Scientist: The target is gamma-glutamylcyclotransferase from Flammeovirgaceae: MNSYLFVYGTLMKDFPNAMAEFLHNHSNFVGKGTVNGILYSVTNWHFPYPIAVLNSQDQKIFGEIFHIYPGKIKKVFDVLDQYEGVGEQFSQPNEYTRTEVSISISEQEKVLKCWIYSSSKTSHNLSVIKSGNFRQFLKDNPC

The starting nanobody, numbered sequentially along its chain, is: EVQLVESGGGVVQPGGSLRLSCVASRISSSYYAMAWYRQTPGNQRDWLATIKRGRGKIYADSVKGRFTVSRDNAKNTVYLQMNSLRPEDTALYYCRDDFTNYWGQGTLVTVSS

In silico complex, binder last:
């Protein structure tokens, strides 16, 4: 099972939530990367969060790559799948799915296959994050 | 800003149950992510459970199967149902807005015969 995870939202480095801490304590930060897709913001609450939709070749999503420690892969994904609501035990269709994609590693001409939590659909209450960059979006839209 | 108020703590015998509540004021959202933590004297706060939008629920290994987190979005309230309580569950219990660094004041749970 692949041990690389690409994150583009609240699980990125230095975010102060429990799941970000959990991920970071079970992995090494590899670096920054991009994937083709459109990043949306769910903006109907006091702290926005992003959803990636991988149906575009014209736009990029900026994120971070984590390498999960050997022997921790199943535990980490079992926890994160539960957190993201991935699986048949959750209402269908799931908000997120976990799929493997090729991530372009920043400042290198290399790709790395990583897991990503993304969505196959959008809803009417989503706004496009034009930059594809959630950190930049938070700076531009302080709460 | 979010303000968080925990309640439902008290004294209970081993094997007993308690239900903690955390009411968030000044905000209403079904997309709100909330976490429960606990702290014993001289120790860091230990993460227990997180609920995201009423369905993404995760638990620390130490409480899995005994504690259940849930939420009532109409009341802007998150609950922690604690069953099969043990003396080591004695602690000050906090809720936290999982995406900001806001904490409640805590509610004390004592598990003692």
């Amino acid at each position: 099972m692949n041990s690389y995870l690409f994150v583009y939202g609240t699980l990125m480095k230095d975010f102060p939530n429990a799941m970000a801490e959990f991920l970071h304590n079970h992995s090494n930060f590899v670096g920054k990367g991009t994937v083709n897709g459109i990043l949306y913001s769910v903006t109907n609450w006091h702290f926005p969060y992003p959803i990636a939709v991988l149906n575009s070749q014209d736009q990029k999503i900026f994120g971070e790559i984590f390498h999960i420690y050997p022997g921790k892969i199943k535990k980490v994904f079992d926890v994160l799948d539960q957190y993201e609501g991935v699986g048949e035990q959750f209402s269908q269709p799931n908000e997120y799915t976990r799929t493997e994609v090729s991530i372009s590693i920043s400042e290198q001409e290399k790709v790395l296959k990583c897991w990503i939590y993304s969505s196959s659909k959008t809803s009417h209450n989503l706004s496009v994050i034009k930059s594809g960059n959630f950190r930049q979006f938070l700076k531009d839209n302080p709460c | 800003e979010v303000q968080l108020v925990e309640s439902g703590g008290g004294v209970v015998q081993p094997g007993g149950s308690l239900r903690l509540s955390c009411v968030a004021s000044r905000i209403s959202s079904s997309y709100y992510a909330m976490a429960w933590y606990r702290q014993t004297p001289g120790n860091q706060r230990d993460w227990l459970a997180t609920i995201k939008r009423g369905r993404g629920k995760i638990y620390a290994d130490s409480v899995k199967g005994r504690f259940t987190v849930s939420r009532d979005n109409a009341k802007n309230t998150v609950y922690l149902q604690m069953n099969s309580l043990r003396p080591e569950d004695t602690a000050l219990y906090y809720c936290r807005d999982d995406f900001t660094n806001y904490w409640g004041q805590g509610t004390l749970v004592t598990v003692s015969s």

The structures and binding effects here may be plausible, but all are computed rather than measured.

Scientist: What happens when the first step puts I27V and Y32E in the nanobody's CDR1, and T50V and R55N in CDR2?

Colleague: The combination is predicted to be neutral, so the starting design remains the parent sequence. Neither version settles into a reliable binding pose, which leaves no contacts to compare.

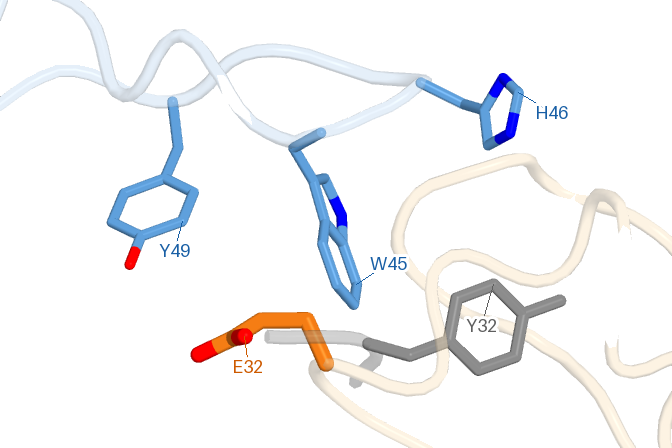
Binder Y32E near target W45, H46 and Y49, with the old side chain gray, the new one orange and target residues blue. Only one of the repeated predictions is pictured each time, with dashes for its possible hydrogen bonds; the text follows the consensus of the predictions, so the two can differ.

Scientist: What about Y31K and Y32F in CDR1, with D98R in CDR3?

Colleague: Predicted affinity falls, and the set is dropped. It adds positive charge to both loops, but with the pose still uncertain, contacts cannot explain the decline.

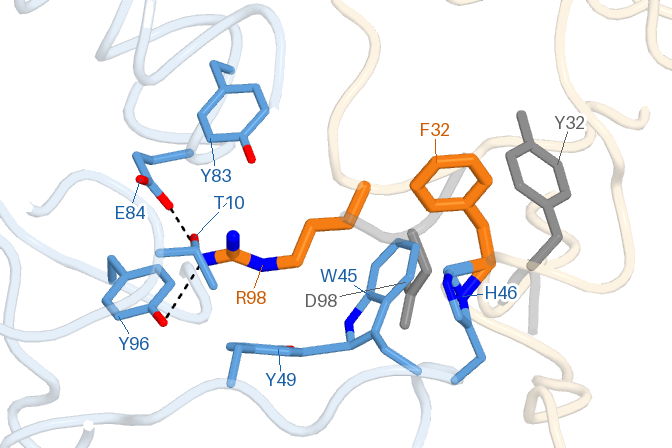
Binder D98R and Y32F near target T10, W45, Y49 and Y83, with the old binder laid onto the new pose.

Scientist: And S29I alone, in CDR1?

Colleague: It underperforms in silico and is set aside. A small polar side chain becomes branched and hydrophobic, but neither has a dependable placement against the target.

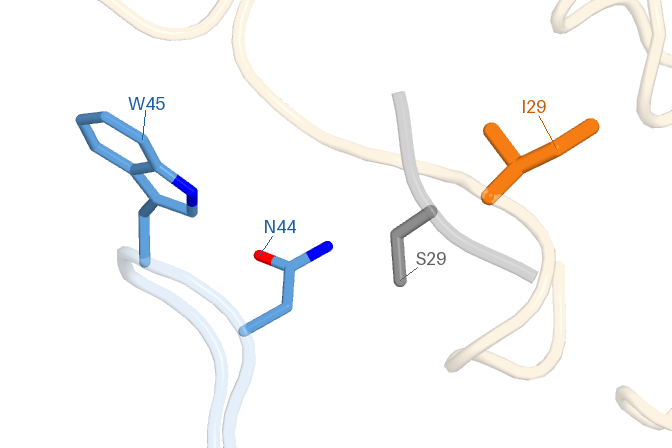
Binder S29I near target N44 and W45.

Scientist: How does T100R in CDR3 fare?

Colleague: It is predicted to strengthen binding, and this variant becomes the parent sequence. The nanobody now has a credible pose, although the arginine makes no consistent contact with the target. It may influence the loop's shape or charge, but the contacts don't account for the gain.

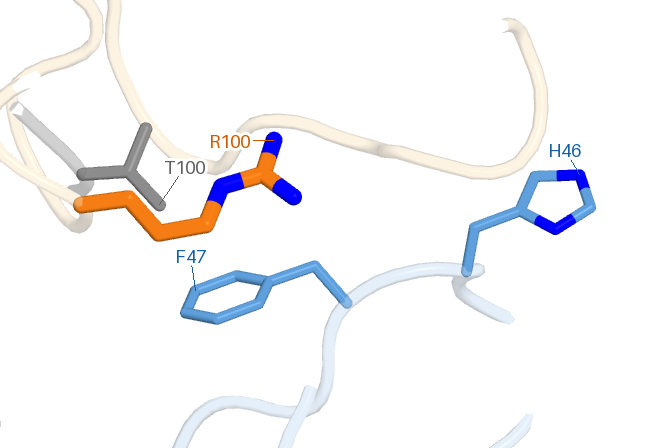
Binder T100R near target H46 and F47.

Scientist: Next come S30G, Y32G and A33G in CDR1, plus G56S in CDR2.

Colleague: Predicted affinity holds level, so the parent sequence stays. Binder Y32 rests against target T10 and Y49, whereas glycine only grazes F47. Binder positions 30 and 33 lose faint contacts with target F47 and Y83, and binder F99 leaves target L138. Meanwhile, binder S56 brushes target Y83 and G85 as well as Q82 and F90. Losses and gains may cancel, but the tyrosine at 32 appears dispensable in this combination.

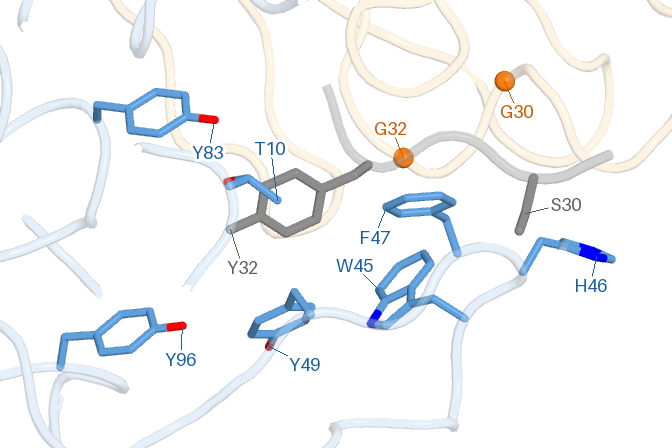
Binder Y32G and S30G near target T10, W45, F47 and Y49.

Scientist: What do Y31F, Y32D and D98S do together?

Colleague: They are expected to reduce affinity sharply and are discarded. In the parent sequence, binder Y31 skims target W45, and binder Y32 meets target T10 and Y49. Binder D98 lies against target N17 and A18, hydrogen bonding to the A18 backbone. The variant has no trustworthy pose, and the three substitutions cannot be judged separately.

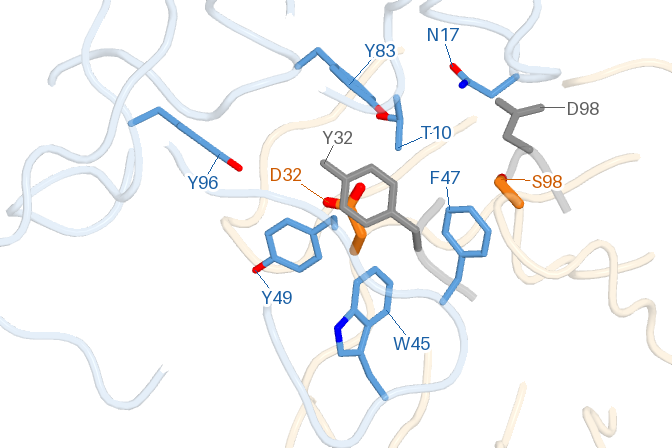
Binder Y32D and D98S near target T10, N17, F47 and Y49.

Scientist: Suppose the only substitution is Y32R.

Colleague: That is predicted to be deleterious, so tyrosine stays. The pose becomes uncertain once its ring no longer lies against target T10 and Y49. Since glycine is tolerated here in combination, the trouble may be placing a long, charged side chain against a largely aromatic patch.

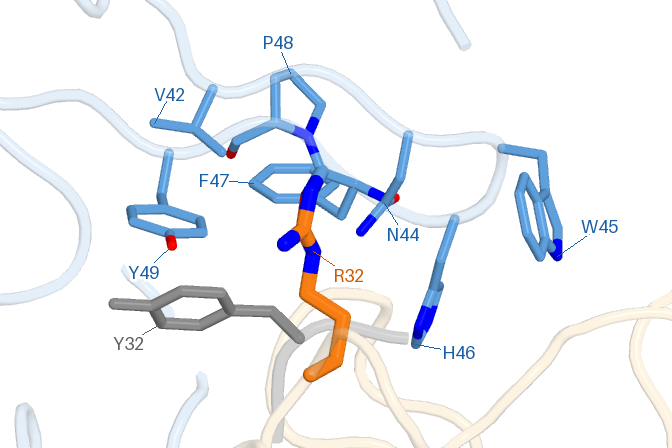
Binder Y32R near target W45, H46, F47 and Y49.

Scientist: And D98M by itself?

Colleague: Predicted affinity falls steeply, and the substitution is rejected. No dependable pose remains. The aspartate's partner, target A18, sits at the start of a helix, where backbone NH groups often lack hydrogen bonds. A carboxylate suits such a site, and methionine is probably a poor replacement as an acceptor.

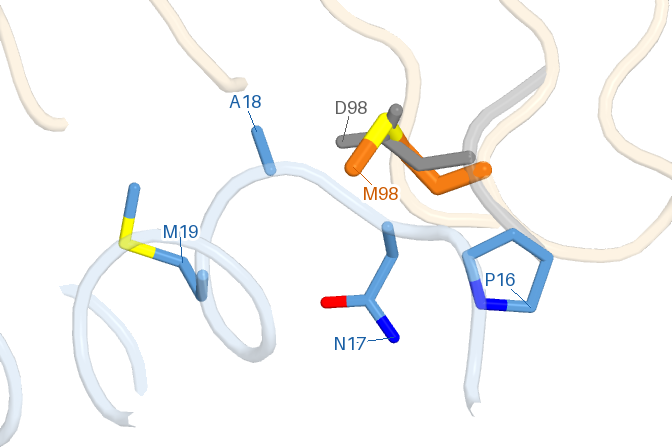
Binder D98M near target P16, N17, A18 and M19, with the variant laid onto the earlier pose.

Scientist: What about Y32N with R96E and F99T in CDR3?

Colleague: This set underperforms badly in silico and goes no further. Binder R96 hydrogen bonds to the target P16 backbone and forms a salt bridge with target E21. Glutamate cannot donate that bond and could repel E21. Binder F99, which contacts target T10, F47 and L138, loses its ring, as does binder Y32. Any of these could explain why the pose turns unreliable.

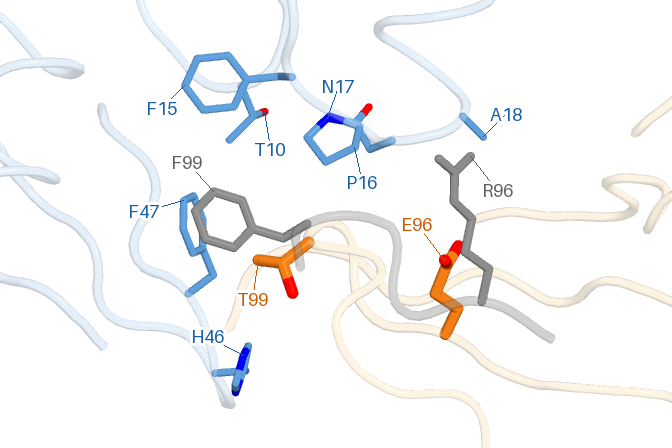
Binder F99T and R96E near target T10, P16, N17 and F47.

Scientist: How does R55W in CDR2 compare?

Colleague: Predicted affinity rises, and tryptophan joins the parent sequence. Arginine only brushes target F90 and S91, while tryptophan lies against E84, G85 and F90. Its broad ring probably covers this surface better. Elsewhere, binder Y32 gains target W45 and binder F99 trades target L138 for N17, although binder R96 loses its salt bridge to target E21.

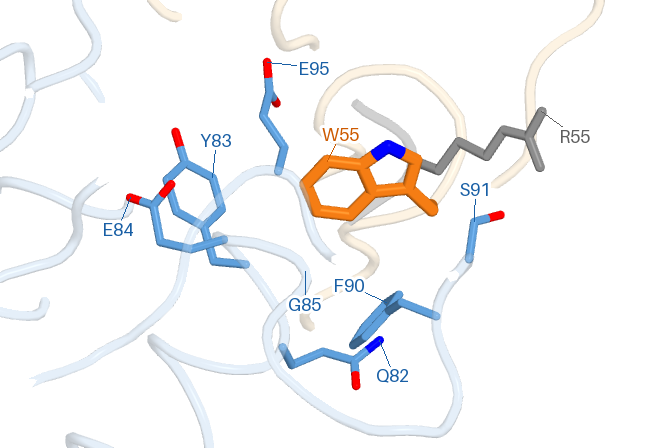
Binder R55W near target E84, G85, F90 and S91.

Scientist: And N101S, in CDR3?

Colleague: It is predicted to be neutral, and asparagine stays. Both small polar residues make only glancing contact with target P16, so there seems little to gain or lose.

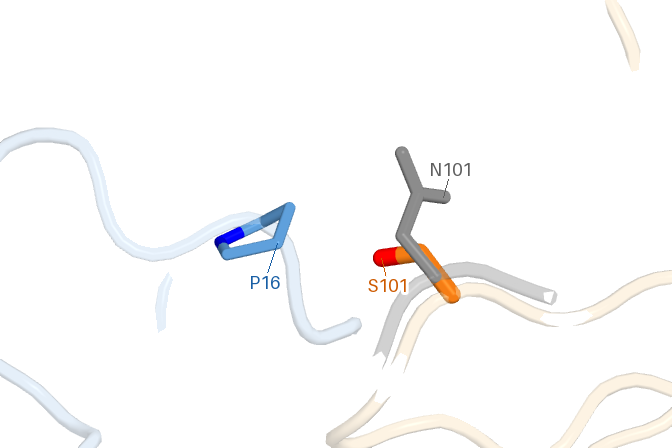
Binder N101S beside target P16.

Scientist: What follows from I27Y together with D98F?

Colleague: The pair is predicted to weaken binding greatly and is dropped. The pose is no longer credible. Binder I27 has no persistent target contact to lose, while phenylalanine at 98 cannot hydrogen bond to the target A18 backbone. Given the methionine result, D98F is the likelier cause, though it isn't isolated here.

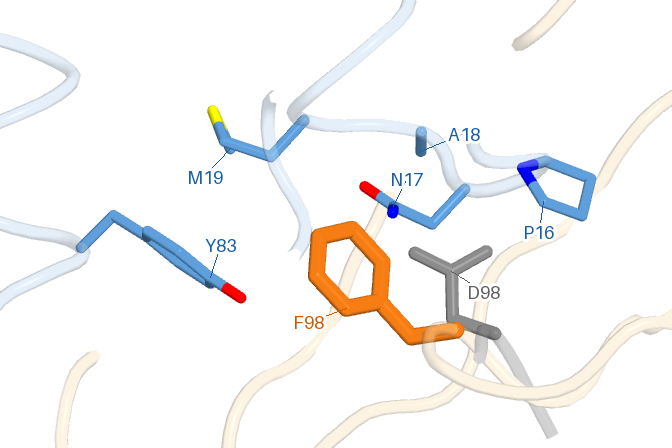
Binder D98F near target P16, N17, A18 and M19.

Scientist: Now take R53S and W55L in CDR2, with R100H.

Colleague: Predicted affinity falls a long way, so the parent sequence stands. There, binder R53 leans on target W45, hydrogen bonds to Y49 and forms a salt bridge with E95. Binder W55 covers target E84, G85 and F90, and binder R100 now meets target H46. Shortening all three side chains leaves the pose uncertain, without showing which matters most.

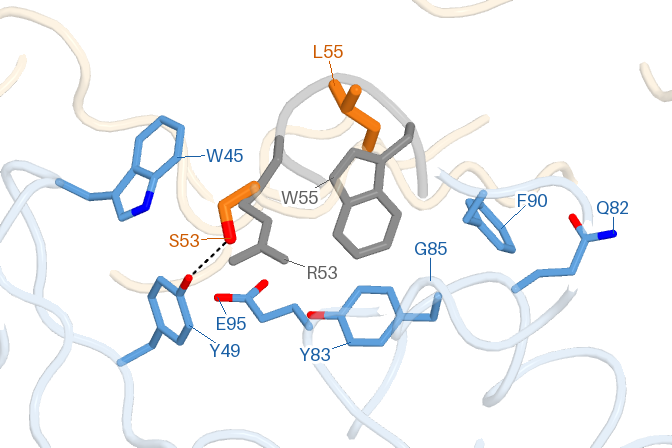
Binder W55L and R53S near target W45, Y49, F90 and E95.

Scientist: What about S30I with G56N?

Colleague: They are expected to enhance affinity, and both carry forward. Binder position 30 contacts target W45 before and after. At binder position 56, glycine's faint contacts give way to hydrogen bonds with the backbone of target Q82 and Y83, plus contact with F90. An amide can donate to exposed carbonyls near a helix end, so N56 may well contribute, though its share is unresolved. Binder K52 also gains a bond to the target Y83 backbone, and binder R96 regains its salt bridge to target E21.

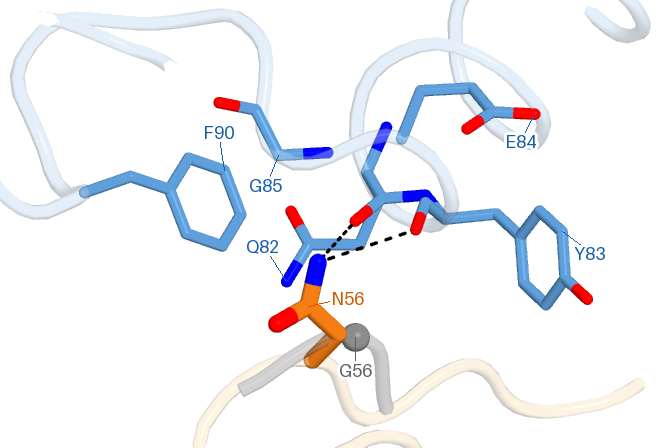
Binder G56N near target Q82, Y83 and F90.

Scientist: And R96M with R100Y?

Colleague: That pair is predicted to be strongly deleterious, so both arginines stay. Binder M96 merely grazes target P16 and N17, losing the backbone bond and the E21 salt bridge. Binder Y100 contacts target C143 instead of H46. Binder D98 and F99 also lose packing against target A18 and N17, respectively. There are gains: binder Y32 bonds to target T10 and meets F47, and binder R53 lies against target Y49. These apparently cannot offset the loosening of CDR3.

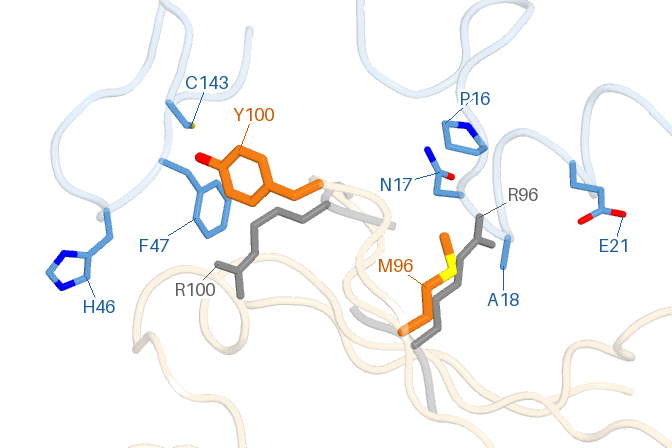
Binder R96M and R100Y near target P16, E21, H46 and C143.

Scientist: How do R53G, G54N and I58V fare, all in CDR2?

Colleague: They outperform the parent sequence in silico and are kept. Binder position 53 gives up its salt bridge to target E95, and both G53 and N54 only skim target W45. Binder V58 keeps isoleucine's contacts with target V79, Q82 and Y83 and adds M19. Binder R96 gains target N17, while binder N56 loses its bond to target Q82. The smaller valine may let the surfaces settle closer, but no single substitution can take credit. The arginine at 53 is evidently not essential.

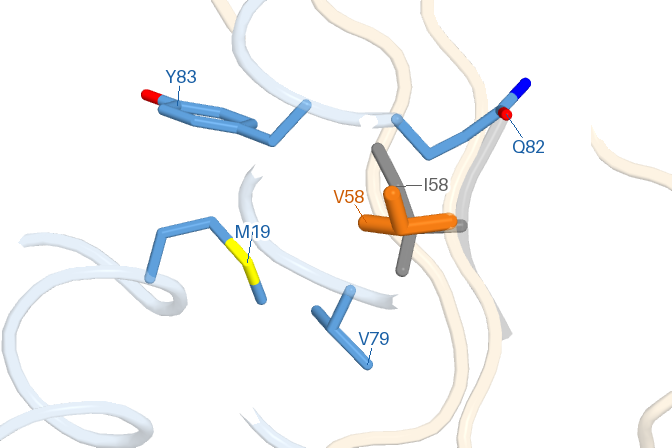
Binder I58V near target M19, V79, Q82 and Y83.

Scientist: What does D98L do in this background?

Colleague: It is expected to reduce affinity severely, and aspartate stays. The pose becomes unreliable, as it does with methionine. Leucine resembles aspartate in size and branching but cannot hydrogen bond to the target A18 backbone, which suggests that polarity matters here beyond shape.

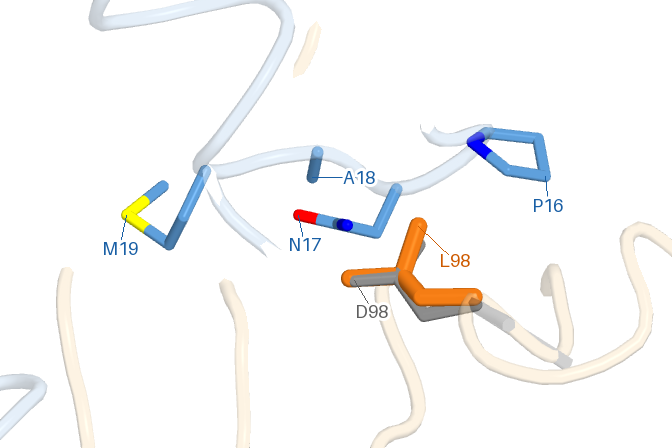
Binder D98L near target P16, N17, A18 and M19, with the variant laid onto the earlier pose.

Scientist: And S29Y, Y32H and A33V, with F99L?

Colleague: The set is predicted to be beneficial and is carried forward. Binder V33 reaches target Y83, where alanine has no stable contact, and binder Y29 brushes target H46. Binder H32 keeps target W45 and Y49, and binder L99 keeps target T10, N17 and F47, so smaller side chains seem sufficient at both positions. Binder R100 adds target F47. In exchange, binder Y37 and R96 lose their bonds to target E21, and R96 leaves N17. Closer packing around the target's aromatic rings may explain the gain, but individual effects are unresolved.

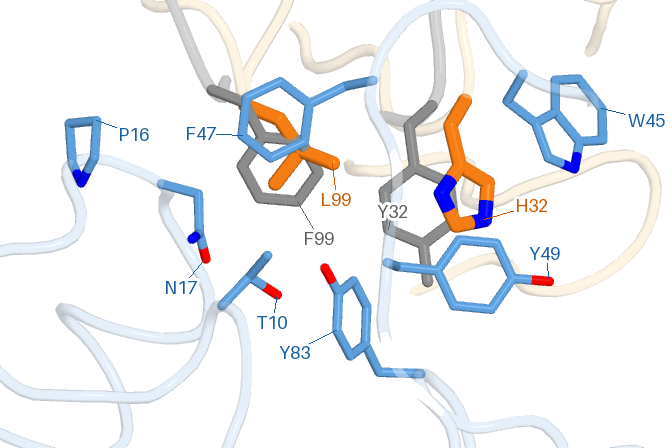
Binder F99L and Y32H near target T10, N17, W45, F47 and Y49.

Scientist: Which design comes out best overall?

Colleague: That last variant, with a confident modelled interface and much higher predicted affinity than the start: EVQLVESGGGVVQPGGSLRLSCVASRISYIYHVMAWYRQTPGNQRDWLATIKGNWNKVYADSVKGRFTVSRDNAKNTVYLQMNSLRPEDTALYYCRDDLRNYWGQGTLVTVSS

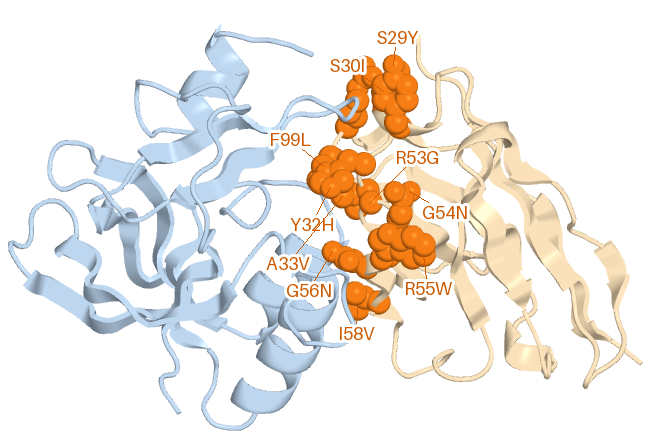
The final complex, with the target pale blue, the binder pale orange and side chains that differ from the start as orange spheres.

Scientist: So what does this target want from a binder?

Colleague: The predictions favor hydrogen bonds to its backbone, surrounded by packing against its aromatic residues. The clearest preference is for aspartate at binder position 98, bonding to target A18. Around it in CDR3, they favor R96 donating to the target P16 backbone, a hydrophobic residue at 99 against target T10, N17 and F47, and R100 at target H46 and F47.

In CDR1, they favor an uncharged ring at 32 against target W45 and Y49, while the backbone of binder I30 bonds to that of target H46. Target Y83 is enclosed by binder V33, T50, K52, N56 and V58, which combine compact packing with an amide that bonds to its backbone. Binder K52 also pairs with target E84, the binder K57 backbone bonds to target Q82, and the binder's framework W47 covers target A18 and M19. Tryptophan at 55 is favored when introduced, though it is not among the final contacts.

The predictions argue against hydrophobic replacements at 98, arginine at 32, and combinations that remove R96 or R100. Salt bridges to target E21 and E95 appear optional, since the best design does without them.